The target is a carrier domain-containing protein.

Target sequence: MTTALAGTAEFRTLLEEELGLYLEEEDLDRPLDDFPDWDSVLLLRLVTVVERVVGRRIPVADLLEVRTFRQMHQVVTEP

Starting antibody Fv: VH: QVQLVQSGAEVKKPGASVKVSCKAFGYTFTNRPIHWVRQAPGQGLEWVGWIRPYNGNTNYAQKFQGRVTMTRDTSISTAYMELSRLRSDDTAVYYCARLNNWKGFFDIWGQGTMVTVSS VL: DIQMTQSPSSVSASVGDRVTIACRASESFYFLLNWYQQRPGKAPQLLIYAASLLESGVPSRFSGSGSGTDFTLTINSLQPEDFATYYCQQTNFGLSTFGGGTKLEIK

This is the structural model for those sequences.
Amino acid sequence: MTTALAGTAEFRTLLEEELGLYLEEEDLDRPLDDFPDWDSVLLLRLVTVVERVVGRRIPVADLLEVRTFRQMHQVVTEP
Amino acid sequence: QVQLVQSGAEVKKPGASVKVSCKAFGYTFTNRPIHWVRQAPGQGLEWVGWIRPYNGNTNYAQKFQGRVTMTRDTSISTAYMELSRLRSDDTAVYYCARLNNWKGFFDIWGQGTMVTVSS
Amino acid sequence: DIQMTQSPSSVSASVGDRVTIACRASESFYFLLNWYQQRPGKAPQLLIYAASLLESGVPSRFSGSGSGTDFTLTINSLQPEDFATYYCQQTNFGLSTFGGGTKLEIK
Repeated sequence: MTTALAGTAEFRTLLEEELGLYLEEEDLDRPLDDFPDWDSVLLLRLVTVVERVVGRRIPVADLLEVRTFRQMHQVVTEP
Repeated sequence: QVQLVQSGAEVKKPGASVKVSCKAFGYTFTNRPIHWVRQAPGQGLEWVGWIRPYNGNTNYAQKFQGRVTMTRDTSISTAYMELSRLRSDDTAVYYCARLNNWKGFFDIWGQGTMVTVSS
Repeated sequence: DIQMTQSPSSVSASVGDRVTIACRASESFYFLLNWYQQRPGKAPQLLIYAASLLESGVPSRFSGSGSGTDFTLTINSLQPEDFATYYCQQTNFGLSTFGGGTKLEIK
């Protein structure tokens, strides 16, 4: 099943369904440090799920440098 | 300034237990896991386990399962590691370290606590 | 559990030399590899994360590379302060494993 990730609503749904992260829209702009459940295990799981959905590799090094989930969404949706 | 400050050196006999404390300063204690790493004299680093202060969840290296207990007291921003049934090869410096949650490295280390186990 | 093998266990070198330290994982997994420097009597300090990214304040003479199971740390033009022990570390699925360490000694 292919899910489009173009919007933040789709991204939040992916985070909820695949990672168990429940975020409001305004949470997307909060510092990642505010979310103690976000860790390297979930990062690796996110990469795995997104690469399966979009059918290409995503730049993990760029993901390590984001400061918010909104920036993370931008990285995973870039071609 | 962010730092982790550990309790002082301990000398124990075989069969005893030791509890090392690690007090956090300069950040929100509940936002970051605390890991424990030990180093025997002249030896390398050995990962012991971690605790998430937010909910108290732990994960221990298989070698220490059944002998280590990690706890925390969020009211004083302090993590604890207790190691039981000590033996001479548990002699080591024990470090606590703060995890960068998602980059996966330890960005702040405590000063270390020497635990000596001898008869 | 993934095993991390470092080589060599020690190396002698002179100021100005170039040194390469290897770290090999027992399995090829999608994971993050970090390098730490430890001076005697001190806690380790991060040098490199994600195999090749320098931590803030780390001199550019340090570099990391590698993927899959094979990783290297390179120190170009050694300085006196670089004589220390170096450890690789992998993080995978909430577990962490250190390599055995490489002691870099002055020749």

All structures and binding changes described here are computational predictions, not laboratory observations.

The first candidate is H:Asn101Pro (H: and L: mark the antibody's heavy and light chains, and each chain is numbered sequentially). This CDR-H3 asparagine hydrogen-bonds to the backbone of target Trp38, rests against Asp39, and forms a backbone-to-backbone hydrogen bond with Ser40. The candidate is predicted to bind worse, with no reliable bound structure, so the start remains the working design. Proline lacks both a backbone NH and a polar side chain, which probably makes it a poor partner for this stretch of target backbone.

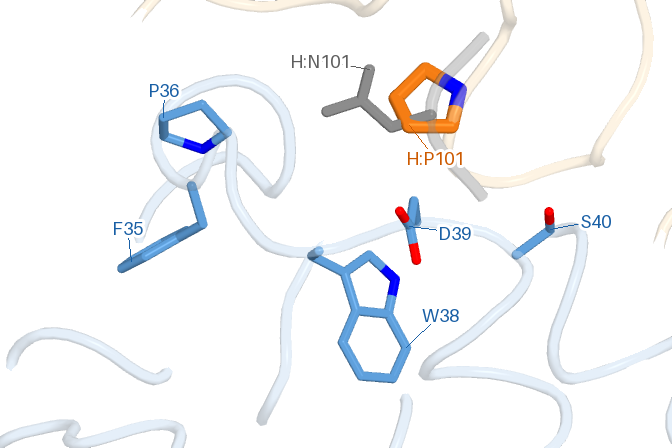
H:Asn101Pro, with the old side chain in gray, the new one in orange, and target residues including Trp38, Asp39 and Ser40 in blue. In every panel, a dashed line is a polar contact in that particular model; only those that persist from model to model count as bonds in the text.

H:Arg52Tyr replaces a CDR-H2 arginine that forms a salt bridge with target Asp39. Predicted binding is about the same, and the swap is not kept. The tyrosine lies against target Pro36 and hydrogen-bonds to its backbone. Elsewhere, L:Leu53 gains contact with target Leu64, while H:Lys103 loses its salt bridge to target Glu65. The gains and losses may roughly cancel.

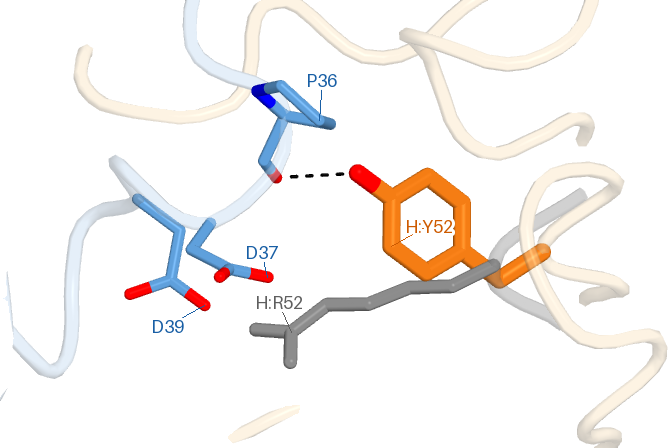
H:Arg52Tyr beside target Pro36, Asp37 and Asp39.

Next comes H:Asn31Val + L:Leu53Tyr. The CDR-H1 asparagine hydrogen-bonds to the backbone of target Asp33, and the CDR-L2 leucine touches target Ala61. The pair is predicted to bind worse and is dropped. Its placement on the target is uncertain. Valine cannot make a side-chain hydrogen bond and tyrosine needs more room than leucine, but this candidate cannot separate the two effects.

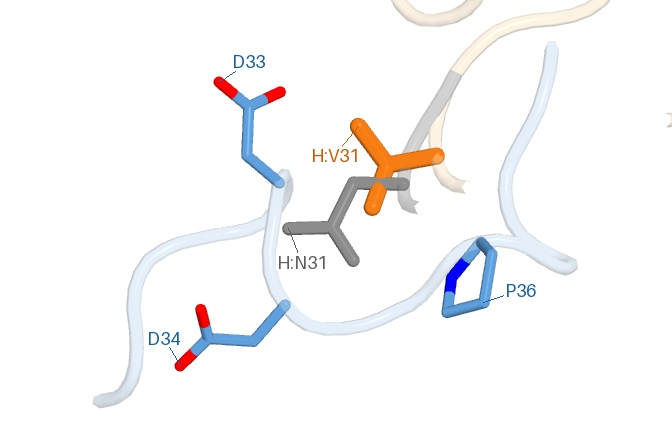
H:Asn31Val near target Asp33, Asp34 and Pro36.

H:Trp102Phe changes the CDR-H3 tryptophan that nestles among target Leu32, Trp38, Asp39 and Leu64. Worse binding is predicted, so tryptophan stays. No dependable structure emerges, but the smaller ring probably fills this largely hydrophobic pocket less completely.

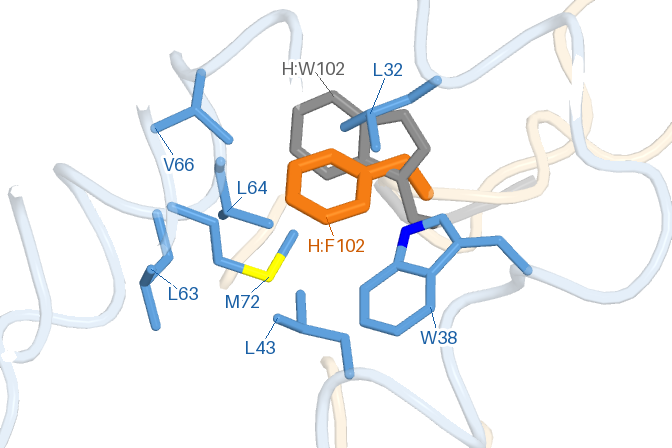
H:Trp102Phe among target residues including Leu32, Trp38, Leu43 and Leu64.

L:Leu53Tyr now appears alone, replacing the leucine that touches target Ala61. It is predicted to bind worse and is set aside, its contacts unresolved. A compact aliphatic side chain may fit against this target helix better than a long, polar-tipped ring. This swap could account for the earlier pair's result, which leaves the effect of H:Asn31Val unknown.

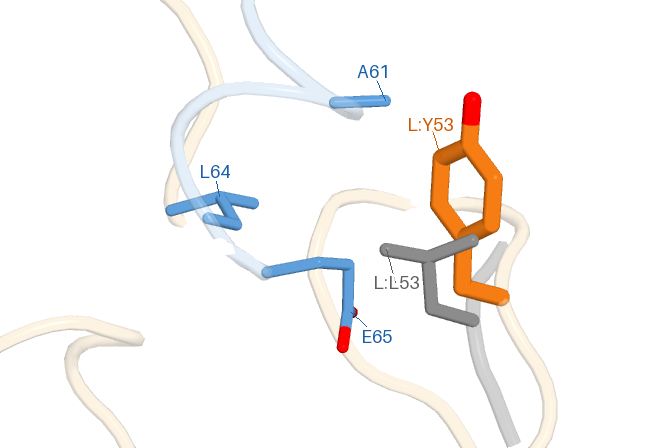
L:Leu53Tyr next to target Ala61, Leu64 and Glu65.

In CDR-L1, L:Phe29Ile alters a residue with no steady target contact. The candidate is predicted to bind better and becomes the working design. Isoleucine makes no steady contact either, yet the interface shifts: L:Leu32 meets target Leu44, and H:Arg52 gains a salt bridge to target Asp37. Meanwhile H:Asn101 loses its bond to the target Trp38 backbone, and H:Trp102 loses touch with target Leu64. The benefit seems indirect, perhaps arising from how the light-chain loop settles.

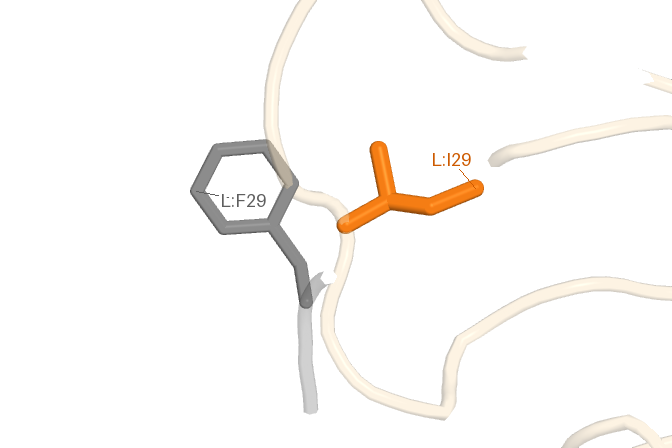
L:Phe29Ile, with no target residue close enough to be drawn.

H:Lys103Val replaces a CDR-H3 lysine that lies along target Leu64 and forms a salt bridge with Glu65. The prediction is for far worse binding, without a trustworthy bound arrangement, and lysine is retained. Short, branched valine has neither the reach nor the charge of lysine, and it may also change the loop's shape.

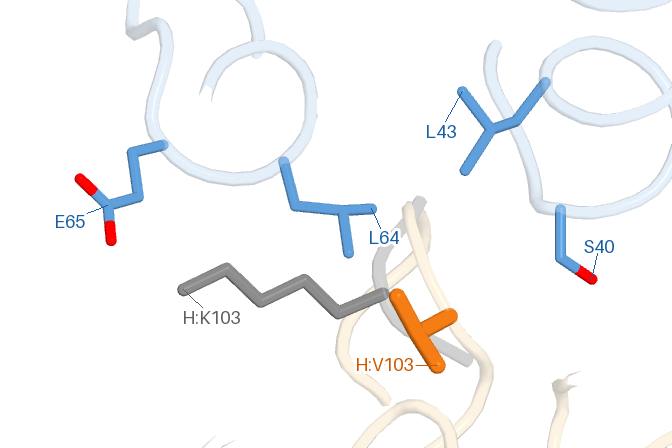
H:Lys103Val with target Ser40, Leu43, Leu64 and Glu65.

H:Tyr54His changes a CDR-H2 tyrosine that, in the working design, rests on target Pro36 and hydrogen-bonds to Asp37. Predicted binding is essentially unchanged, and the swap is not carried forward. Histidine keeps the proline contact but not the hydrogen bond, which suggests that this bond contributes little.

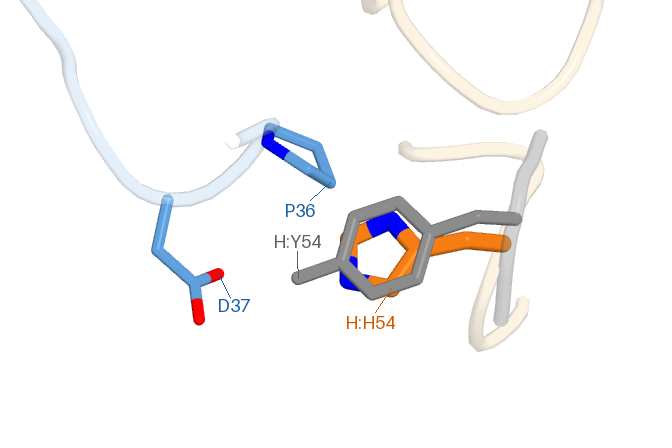
H:Tyr54His beside target Pro36 and Asp37.

With H:Asn101Asp, an amide becomes a carboxylate of nearly the same shape. At this stage the asparagine hydrogen-bonds to the backbone of target Pro36 and pairs its own backbone with that of Ser40. This candidate is predicted to bind far worse and is discarded. It cannot be placed with confidence, but chemistry offers a likely reason: the aspartate side chain cannot donate a hydrogen bond to a backbone carbonyl, and it brings negative charge toward an already acidic loop.

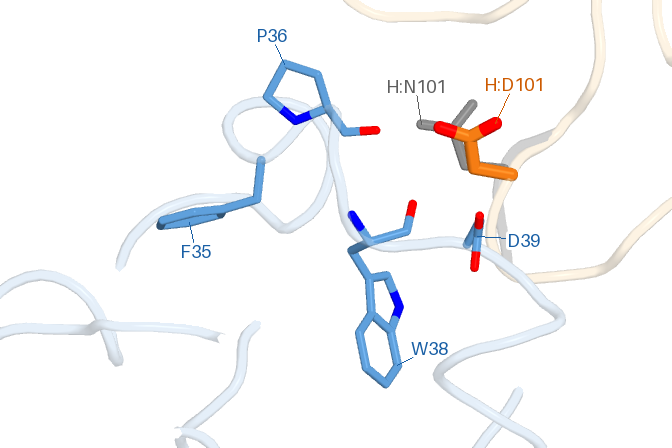
H:Asn101Asp near target Phe35, Pro36, Trp38 and Asp39.

H:Tyr54Asp puts aspartate in place of the tyrosine that contacts target Pro36 and Asp37. Binding is predicted to be better, and the swap joins the working design. The aspartate still touches Pro36 but has no hydrogen bond to Asp37, and H:Arg52 loses its salt bridge with target Asp39. These contacts do not explain the gain, although the position evidently does not require a ring.

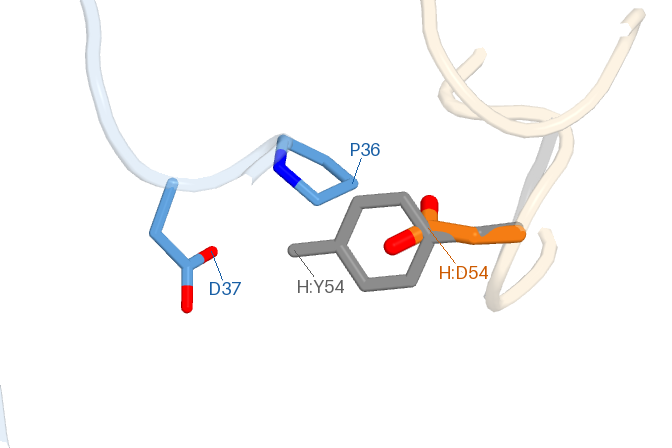
H:Tyr54Asp alongside target Pro36 and Asp37.

H:Arg52Tyr returns in this new background, where the arginine forms a salt bridge with target Asp37. This time the candidate is predicted to bind far worse, so arginine stays. The tyrosine rests on target Pro36 without its earlier backbone hydrogen bond. H:Asn101 gains contact with target Asp39 and H:Lys103 bonds to the target Leu64 backbone, while L:Leu32 parts from target Leu44. With H:Asp54 now close by, the arginine may be needed to offset negative charge facing the acidic loop. A swap that is neutral in one background can be costly in another.

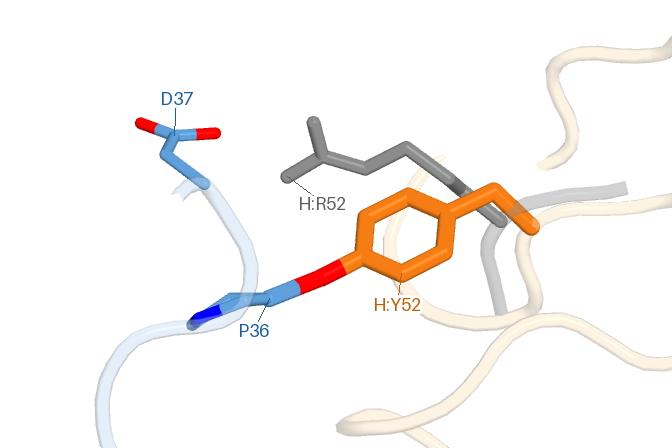
H:Arg52Tyr next to target Pro36 and Asp37.

H:Asn101Leu + L:Leu32Tyr changes both the asparagine bonded to the backbone of target Pro36 and Ser40 and the CDR-L1 leucine touching target Leu44. Far worse binding is predicted, with no well-defined complex, and neither swap is kept. Leucine cannot reproduce the amide's hydrogen bonding, and tyrosine may crowd the target helix. Either or both could be responsible.

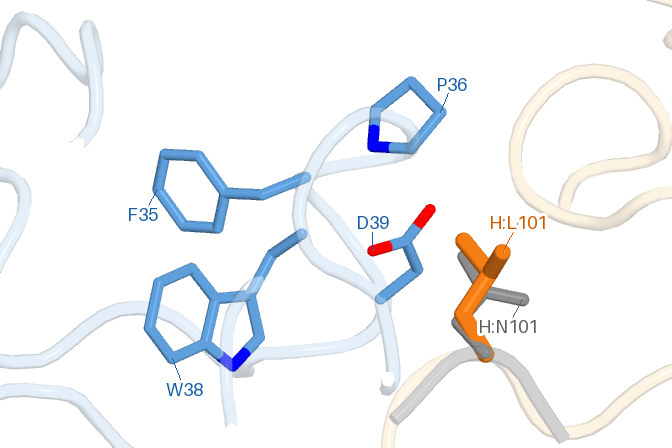
H:Asn101Leu with target Phe35, Pro36, Trp38 and Asp39.

Another pair, H:Arg32Phe + L:Tyr30Gly, replaces a CDR-H1 arginine salt-bridged to target Asp33 and a CDR-L1 tyrosine lying on target Leu44. It is predicted to bind better, and both swaps enter the working design. The phenylalanine lies against target Asp33, while the glycine has no steady contact. H:Asn31 gains a hydrogen bond to target Asp34, and H:Asn101 regains the target Trp38 backbone bond and the Asp39 contact. Lost are the H:Lys103 salt bridge to target Glu65 and the contacts of H:Trp102 with target Asp33 and L:Phe93 with target Val41. The antibody may sit more snugly on the acidic loop, but neither swap can be credited alone.

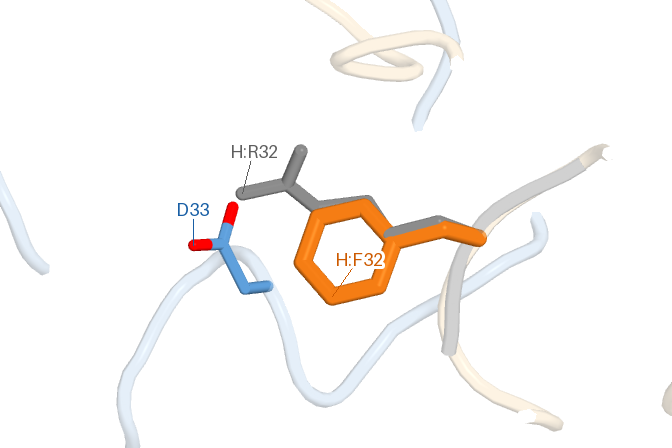
H:Arg32Phe beside target Asp33.

H:Asn100Val alters a CDR-H3 residue that has no consistent contact with the target. The prediction is for better binding, and valine is carried forward. It makes no consistent contact either, and the rest of the interface is unchanged, so contacts offer no explanation. One possibility is that valine steadies the loop that presents H:Asn101, H:Trp102 and H:Lys103.

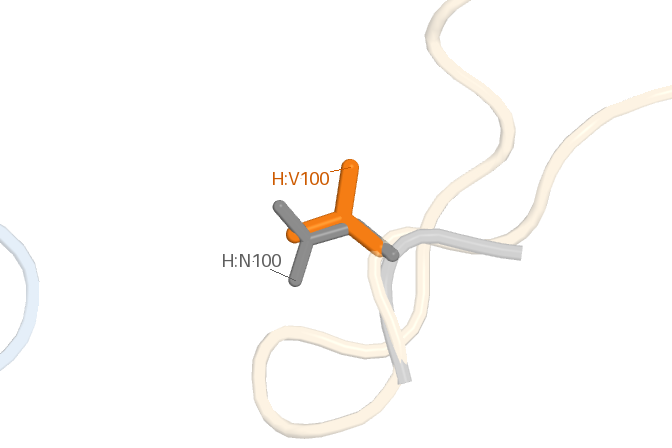
H:Asn100Val, with no target residue near enough to appear.

In H:Asp54Asn + H:Asn101Tyr, the outgoing aspartate touches target Pro36, while the outgoing asparagine bonds to the backbone of target Pro36, Trp38 and Ser40 and rests on Asp39. The candidate is predicted to bind far worse and is dropped. H:Asn54 only grazes target Pro36. H:Tyr101 leans on that proline and keeps the backbone bond with Ser40, but not the bonds to Pro36 and Trp38. H:Asn31 also loses its hydrogen bonds to target Asp33 and Asp34, and H:Arg52 loses contact with target Pro36. Earlier results make position 101 the likelier cause, though the swaps are not separated here.

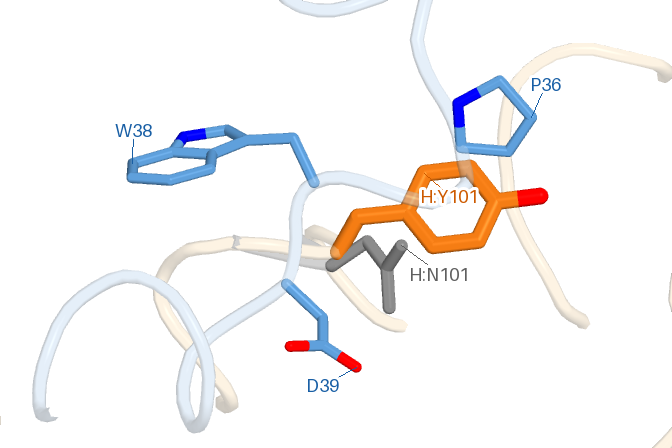
H:Asn101Tyr near target Pro36, Trp38 and Asp39.

H:Phe32Tyr adds a hydroxyl to the ring lying against target Asp33. Predicted binding stays about level, so the working design keeps phenylalanine. Tyrosine preserves the contact and hydrogen-bonds to Asp33, as H:Trp102 now does too. The new bonds may merely repay the cost of taking these polar groups away from water.

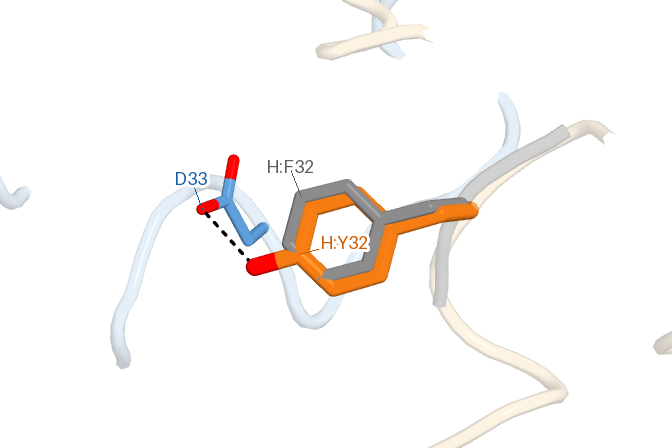
H:Phe32Tyr next to target Asp33.

H:Gly104Arg places a long, charged side chain on a CDR-H3 glycine that only brushes target Ser40. It is predicted to bind far worse, with no clear binding geometry, and glycine remains. There may be no room for arginine here, or the loop may rely on glycine's backbone flexibility.

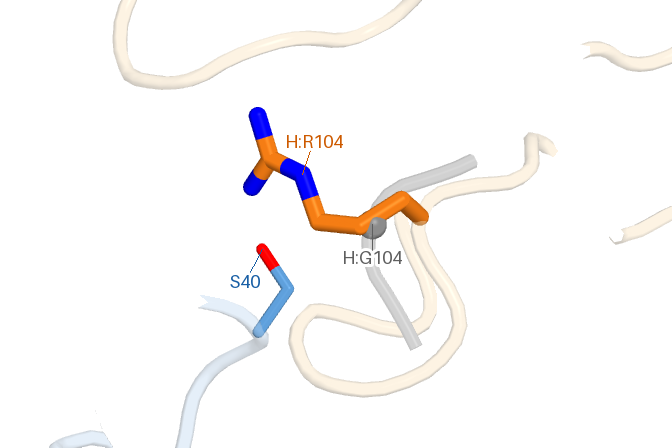
H:Gly104Arg beside target Ser40.

The best design of the series carries H:Arg32Phe + H:Tyr54Asp + H:Asn100Val + L:Phe29Ile + L:Tyr30Gly. It is predicted to bind far better than the start, and its interface is modelled with confidence.

Final sequence: VH: QVQLVQSGAEVKKPGASVKVSCKAFGYTFTNFPIHWVRQAPGQGLEWVGWIRPDNGNTNYAQKFQGRVTMTRDTSISTAYMELSRLRSDDTAVYYCARLVNWKGFFDIWGQGTMVTVSS VL: DIQMTQSPSSVSASVGDRVTIACRASESIGFLLNWYQQRPGKAPQLLIYAASLLESGVPSRFSGSGSGTDFTLTINSLQPEDFATYYCQQTNFGLSTFGGGTKLEIK

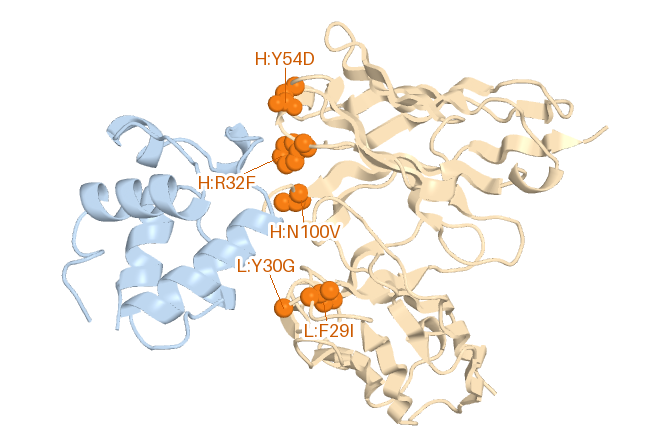
The whole final complex, with the target in pale blue, the antibody in pale orange, and side chains that differ from the start as orange spheres.

Against this target, the predictions favor an interface centered on CDR-H3. H:Asn101 supplies a small, neutral amide for the backbone of target Pro36 and Trp38. H:Trp102 sets a large aromatic ring among target Leu32, Trp38, Leu43 and Leu64. H:Lys103 provides a long side chain that reaches target Leu64, although its salt bridge to Glu65 appears dispensable. On either side, valine is preferred to asparagine at heavy-chain position 100, and glycine to arginine at 104.

Along the target's acidic stretch, the favored arrangement has H:Asn31 hydrogen-bonding to Asp33 and Asp34, H:Phe32 or H:Tyr32 against Asp33, and H:Asp54 on Pro36, accompanied by the positive H:Arg52 paired with Asp37. The light chain covers hydrophobic surface. L:Phe31, which is never varied, meets target Leu43, Leu44, Val47 and Val60, while L:Leu32 meets target Leu44, L:Tyr49 target Leu64, and the aliphatic L:Leu53 target Ala61 and Leu64. The smaller L:Ile29 and L:Gly30 make no steady contact, and the glycine is supported only together with H:Phe32.

The predictions argue against replacing H:Asn101, shrinking H:Trp102 or H:Lys103, putting bulky residues in place of H:Gly104 or L:Leu53, and giving up H:Arg52 once H:Asp54 is present. They favor keeping the central contacts intact and varying the loop residues around them, including those that do not touch the target.